Designing a minibinder against ribosomal RNA small subunit methyltransferase G

The target is ribosomal RNA small subunit methyltransferase G from Arthrobacter sp. 9V.

Target sequence: MLAPLLEARGRVADVGSGAGLPGLVLAIARPDVEFVLIEPMERRTDWLRAEADRLGLQNVTVLRGRAEDVADEVVVDQVTARAVSALSKLIPLTVPLVRSGGQLILMKGARVDEEIEKARKVILRKRLSDVEVLELGDGGVDETTRVFRATVD

Starting binder: DDDDEEYVDGLADGFIAKLAAIFNAFENGDVDDDVFFAKLREILDKFAEKFKAYRRRRREREEEEEEDD

Structure prediction before any mutation:
Amino acid sequence: MLAPLLEARGRVADVGSGAGLPGLVLAIARPDVEFVLIEPMERRTDWLRAEADRLGLQNVTVLRGRAEDVADEVVVDQVTARAVSALSKLIPLTVPLVRSGGQLILMKGARVDEEIEKARKVILRKRLSDVEVLELGDGGVDETTRVFRATVD
Amino acid sequence: DDDDEEYVDGLADGFIAKLAAIFNAFENGDVDDDVFFAKLREILDKFAEKFKAYRRRRREREEEEEEDD
């Protein structure tokens, strides 16, 4: 589900990558896509760099910083993130990283529809279009995971 | 051939879901830091190994097809 959503030979920022979710898994699955893993904590960025090196990944760059602080340095086709905050807060932080016509691909939980309703004003203010909720996975997992996808104007 | 891309995409989604479960346990305080990072490494190793095996098998299949031609 997630891997095929990524543009061929595109560039993806994984915001708040932490322990590499979903960024490292996607980097393994999509060697044609360049990944920028954005994480503010030094211990986490050290770990991410060590894992990328150990796994032999050549399509991963790790940037230490908060998304709002590195937005001037990074412009990507798509942003991935595991839900570390409400959509209403996450959308303003991620939109500046994405080129016009690019996408947000944000992993959320079972309450994503409620979050979308609460974020309706932000979605309109940021001019997001093609808002979708997709379900992650095809079995074998106890957790319900949903993906918020939207196009940046 | 198209089944190969679908297999890889399904495999990645499965591992992402496993990682999400481990993250939830860690955020809830159910898992110690050392256990958390060990589990992450284990899951990443399994995925990388399966993906590497998939790519090797595909290359071997392509080589056999060239020899038959």

The structures and the effect of every substitution came from computational predictions, not measurements.

1. Leu44 to Arg on the binder gave a poorer binding outlook in the prediction. Leu44, in the second helix, had packed against target Leu24 and Trp47, and with Arg there the binder could not be placed reliably. A charged group probably suited that hydrophobic patch badly. The starting design remained the parent.

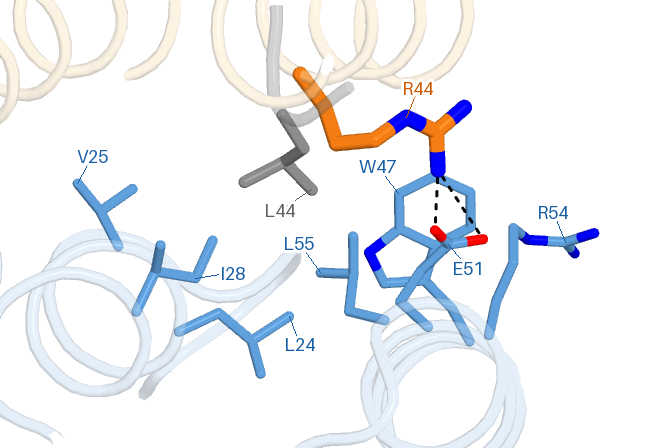
Binder Leu44 to Arg near target Leu24 and Trp47, with the old side chain in gray, the new one in orange and target residues in blue. These views use one predicted model apiece and draw its polar contacts as dashes; the text follows the consensus of the predictions, so the two can differ.

2. Gly10 to Met, Ala12 to Val, Asp33 to Glu and Phe51 to Leu together raised predicted binding over the parent. In the first helix, Met10 grazed target Met1 and Val12 packed against target Ala3. In the second, Glu33 kept the salt bridge to target Arg43 and added packing there, while Leu51 covered target Ile28 and Ala29 as Phe had. Binder Arg55 also gained a hydrogen bond to the Ala29 backbone. No single substitution could be credited, and all four were carried forward.

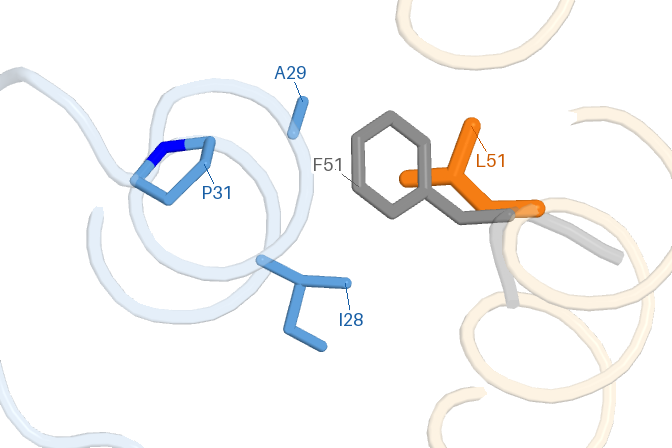
Binder Phe51 to Leu beside target Ile28, Ala29 and Pro31.

3. With Glu33 to Lys, Arg41 to Tyr, Leu51 to Arg and Arg55 to Lys, binding was expected to be far poorer. No dependable complex emerged, so only the old contacts offered clues. Lys33 put a positive charge where Glu had paired with target Arg43, Tyr41 could not replace a salt bridge to target Glu51, and Arg51 brought charge to target Ile28 and Ala29. Any of these might have hurt, and the set was dropped.

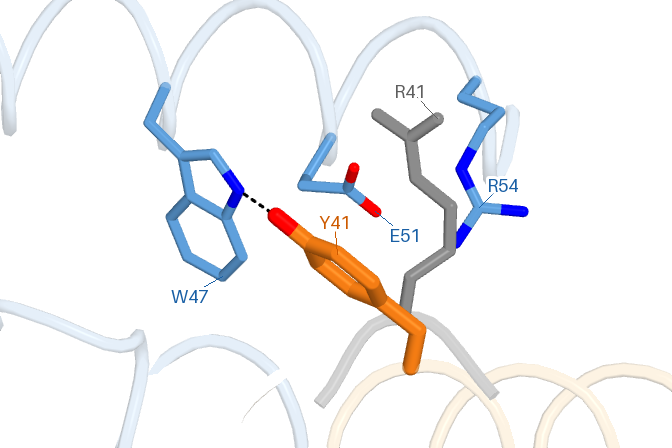
Binder Arg41 to Tyr near target Trp47, Glu51 and Arg54.

4. For Phe36 to Met, the computed outlook was positive. Phe36 had packed on target Ala19, whereas Met made no steady contact. Elsewhere, binder Phe37 gained packing on target Arg43 and binder Leu44 on target Trp47, while binder Ile16 lost target Leu2. The flexible Met may have let its neighbors settle better, though the contacts gave no clear explanation. This variant became the parent.

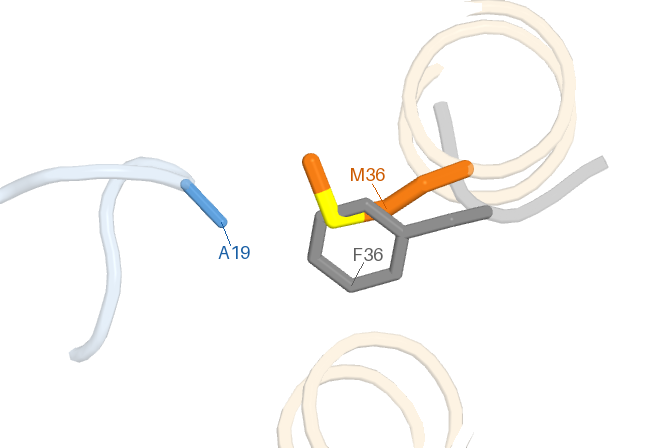
Binder Phe36 to Met beside target Ala19.

5. Arg41 to Tyr plus Arg55 to Ile sent predicted binding sharply down. Tyr41 packed on target Arg54 and made a backbone hydrogen bond with it, but the salt bridge to target Glu51 was gone. Ile55, with no side-chain donor, lost the bond to the target Ala29 backbone, and binder Val12 came off target Ala3. Either lost polar contact could have mattered, and neither substitution was kept.

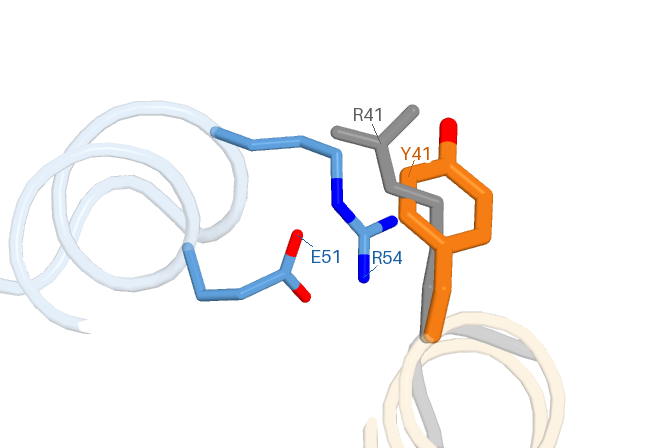
Binder Arg41 to Tyr with target Glu51 and Arg54.

6. With Val12 to Tyr, the binder was predicted to bind much more weakly. The ring reached target Met1, Val25 and Leu26 in place of Ala3. However, binder Asp9 lost its packing on target Pro4, Asp13 its hydrogen bond to the target Leu2 backbone, and Ile16 its packing on target Pro22. Tyr was probably too bulky to let the first helix sit properly, so its new contacts came at its neighbors' expense. Val stayed.

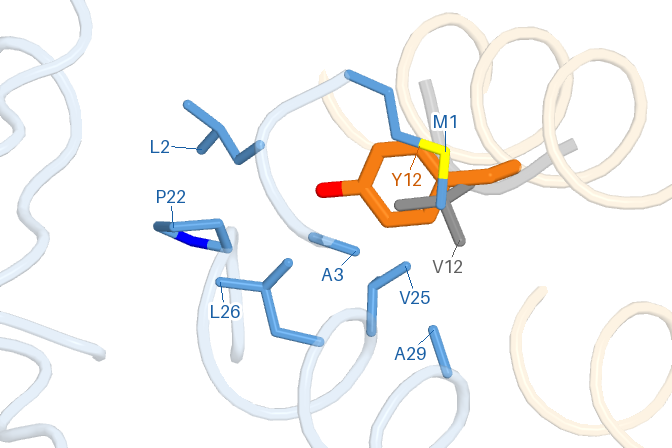
Binder Val12 to Tyr among target Met1, Ala3, Val25 and Leu26.

7. Ala48 to Ser had a neutral predicted outlook. Both small side chains only brushed target Ile28 and Leu55, so the added hydroxyl apparently had little to gain or disturb. The parent kept Ala.

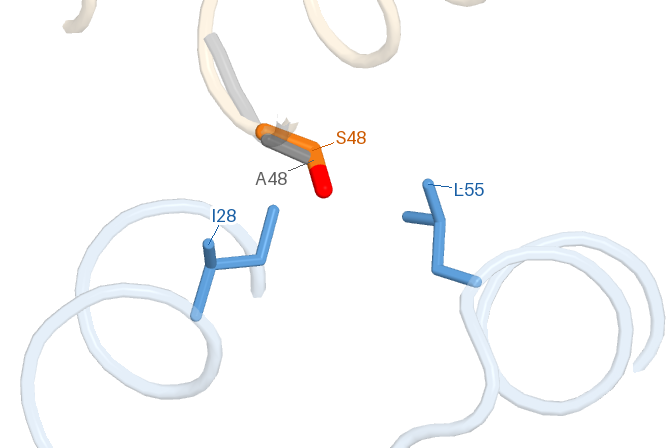
Binder Ala48 to Ser near target Ile28 and Leu55.

8. Phe26 to Leu lowered modelled binding relative to the parent. Either residue made only marginal contact with target Arg44, so the interface contacts did not explain the drop. The ring may have helped support the binder's own fold, and it was retained.

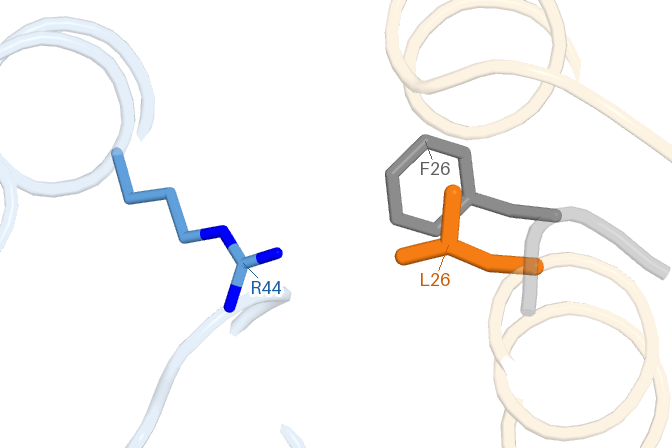
Binder Phe26 to Leu near target Arg44.

9. With Phe37 to Tyr, binding was expected to be comparable. Tyr packed on target Arg43 and Trp47 just as Phe had, suggesting that either aromatic ring would serve. Salt bridges from binder Glu33 to target Arg44 and from binder Arg41 to target Glu51 disappeared with little net effect. The parent was unchanged.

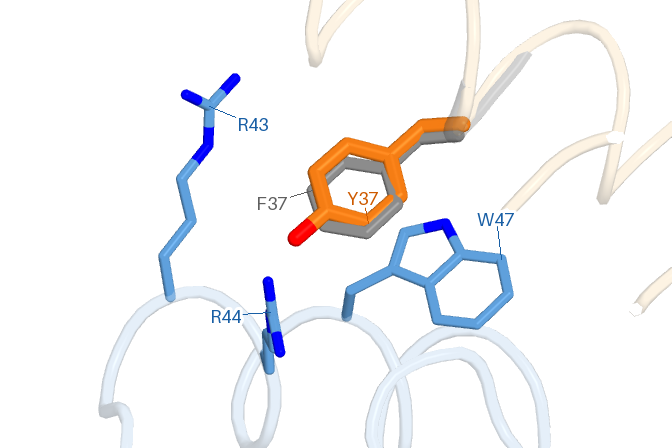
Binder Phe37 to Tyr against target Arg43, Arg44 and Trp47.

10. For Glu33 to Gln with Arg41 to Tyr, the predicted outlook was strongly negative. Neutral Gln33 gave up the salt bridges to target Arg43 and Arg44 and hardly reached either. Tyr41 again contacted target Arg54 but not Glu51. Tyr41 had now appeared in three variants with large predicted losses, which made it suspect, but it had never been tried alone. Both substitutions were discarded.

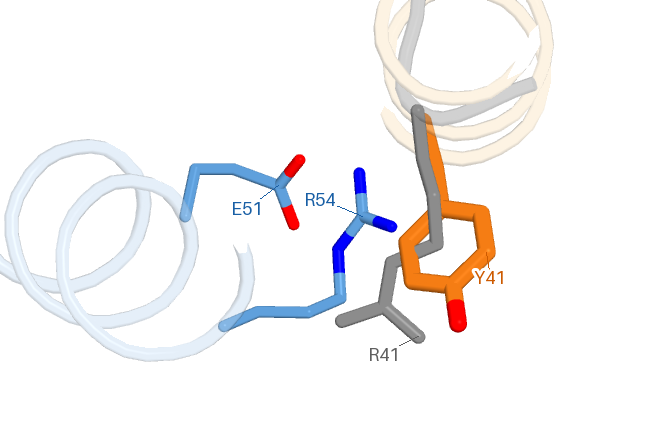
Binder Arg41 to Tyr alongside target Glu51 and Arg54.

11. Phe23 to Glu and Arg41 to Ser moved predicted binding up. Glu23 kept the packing on target Ala19 and added a salt bridge to target Arg82. Ser41 replaced the salt bridge to target Glu51 with a hydrogen bond, made a backbone hydrogen bond with target Arg54, and removed a positive charge from beside that arginine. Binder Leu44 also gained target Leu55. Better charge matching was a plausible reason, though the two effects were not separated. Both went into the new parent, showing that Arg41 was replaceable.

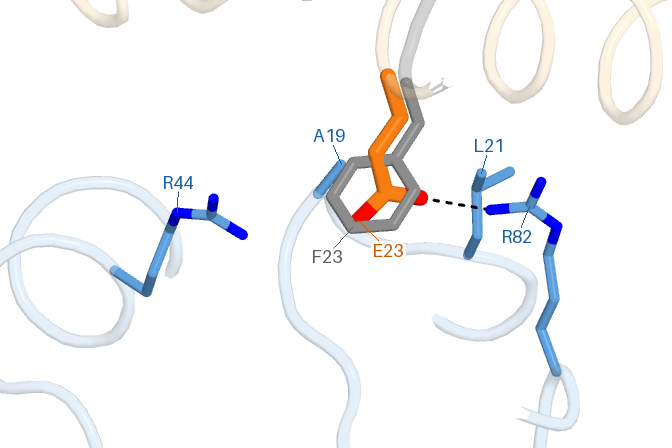
Binder Phe23 to Glu near target Ala19, Arg44 and Arg82.

12. With Glu6 to Lys, Ile16 to Ala, Phe26 to Tyr and Met36 to Val, expected binding was far weaker. Ile16 had packed against target Leu21, Pro22, Val25 and Met107, while Ala scarcely reached Leu21. Binder Val12 also lost target Ala3, and Asp13 its bond to the target Leu2 backbone. The other substituted positions had made only faint contact, so emptying the hydrophobic site at 16 was the likeliest cause, though it was not isolated. None was kept.

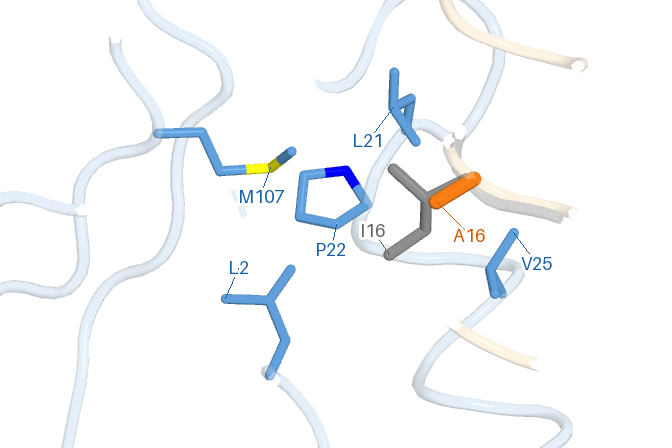
Binder Ile16 to Ala facing target Leu21, Pro22, Val25 and Met107.

13. Ala17 to Arg left the computed outlook neutral. Ala had no steady contact, and Arg reached out to hydrogen-bond with the backbone of target Leu136. Such a bond may barely repay the cost of fixing a long side chain in place and displacing water. Ala stayed.

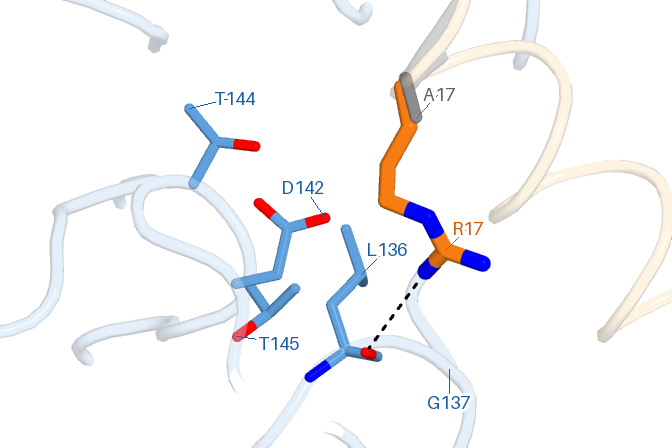
Binder Ala17 to Arg near target Leu136, Gly137 and Asp142.

14. Ala20 to Met held predicted binding level with the parent. Met turned light contact with target Leu21 and Arg82 into real packing, but binder Ile16 lost target Met107. The gain and loss may have canceled, and the substitution was not adopted.

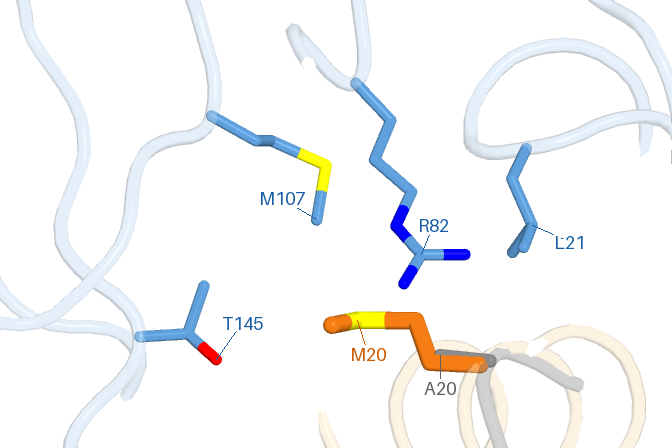
Binder Ala20 to Met beside target Leu21, Arg82 and Met107.

15. With Asp13 to Ala, binding was predicted to be better. Asp had packed on target Met1 and hydrogen-bonded to the Leu2 backbone, whereas Ala packed on target Leu136. Binder Asp9 took over the polar role, gaining bonds to the backbone of target Met1 and Leu2. The first helix seemed to shift into a better fit overall, even though binder Val12, Ile16 and Leu19 lost packing on target Ala3, Pro22 and Val25, respectively. This variant became the parent.

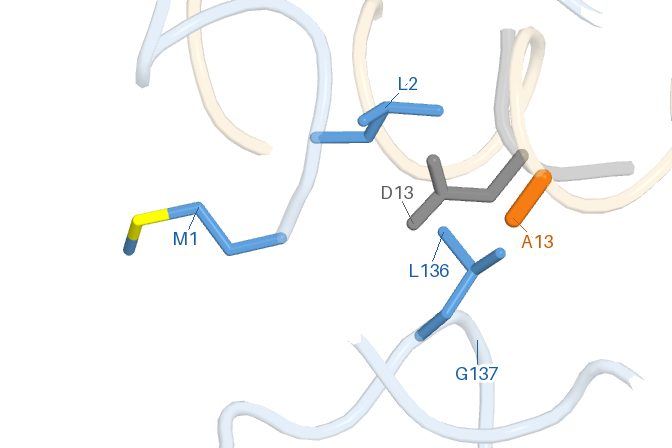
Binder Asp13 to Ala near target Met1, Leu2 and Leu136.

16. For Phe15 to Tyr with Tyr54 to His, the modelled outlook was neutral. Neither binder position made steady contact with the target before or after, which probably explained the lack of effect. The parent stood.

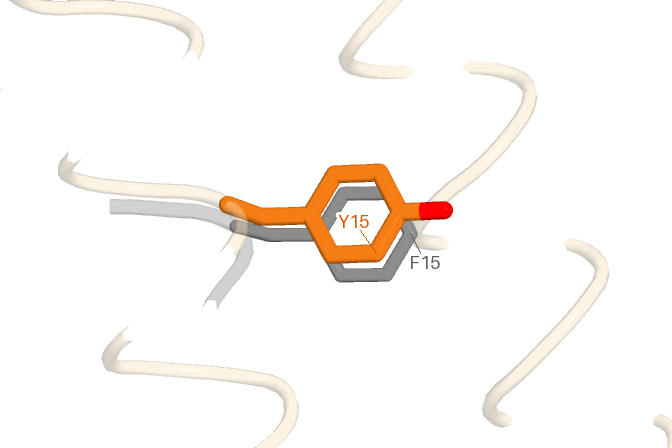
Binder Phe15 to Tyr, with no target residue close enough to draw.

17. Asp9 to Met, Glu23 to Tyr, Asp34 to Gln and Arg55 to Tyr brought predicted binding far below the parent. Met9 still packed on target Met1 and Pro4 but lost the hydrogen bonds to the backbone of Met1, Leu2 and Ala3. Tyr23 kept target Ala19 but lost salt bridges to Arg44 and Arg82. Gln34 lost the bridge to target Arg43, and Tyr55 the bond to the target Ala29 backbone. The retained packing apparently could not cover so many polar losses, whose individual costs remained unknown. The set was dropped.

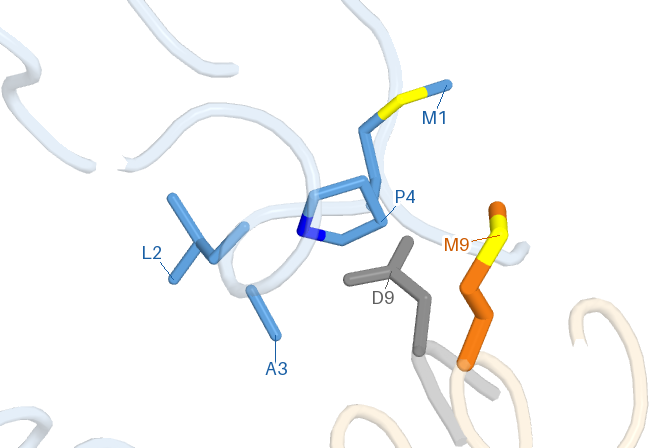
Binder Asp9 to Met beside target Met1, Leu2, Ala3 and Pro4.

The best design overall was variant 15, which carried Met10, Val12, Ala13, Glu23, Glu33, Met36, Ser41 and Leu51. It was predicted to bind far better than the starting design, with a confidently modelled interface.

Final binder: DDDDEEYVDMLVAGFIAKLAAIENAFENGDVDEDVMFAKLSEILDKFAEKLKAYRRRRREREEEEEEDD

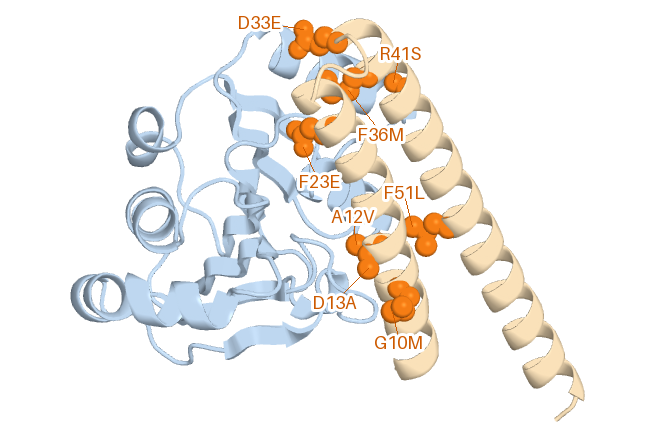
The final complex, with the target in pale blue, the binder in pale orange and side chains that differ from the start as orange spheres.

For this target, the predictions favored a hydrophobic center with well-matched polar groups around it. Binder Ile16 and Leu19 covered target Leu21, and Leu40, Leu44 and an aromatic ring at 37 packed around target Trp47. Binder Phe47 and Leu51 covered the patch at target Val25, Ile28 and Ala29. Compact residues suited binder positions 12 and 13.

Around that center, the favored design offered acids at 23, 33, 34 and 45 to target Arg43, Arg44, Arg54 and Arg82, and a small polar Ser41 to target Glu51. Binder Asp9 and Arg55 hydrogen-bonded to the target backbone at its N-terminus and at Ala29.

On single-substitution evidence, the predictions argued against Arg at binder position 44, Tyr at 12 and Leu in place of Phe26. Combined variants also cautioned against shrinking Ile16, putting Tyr at 41, replacing Arg55, or removing the acids at 9, 23, 33 and 34.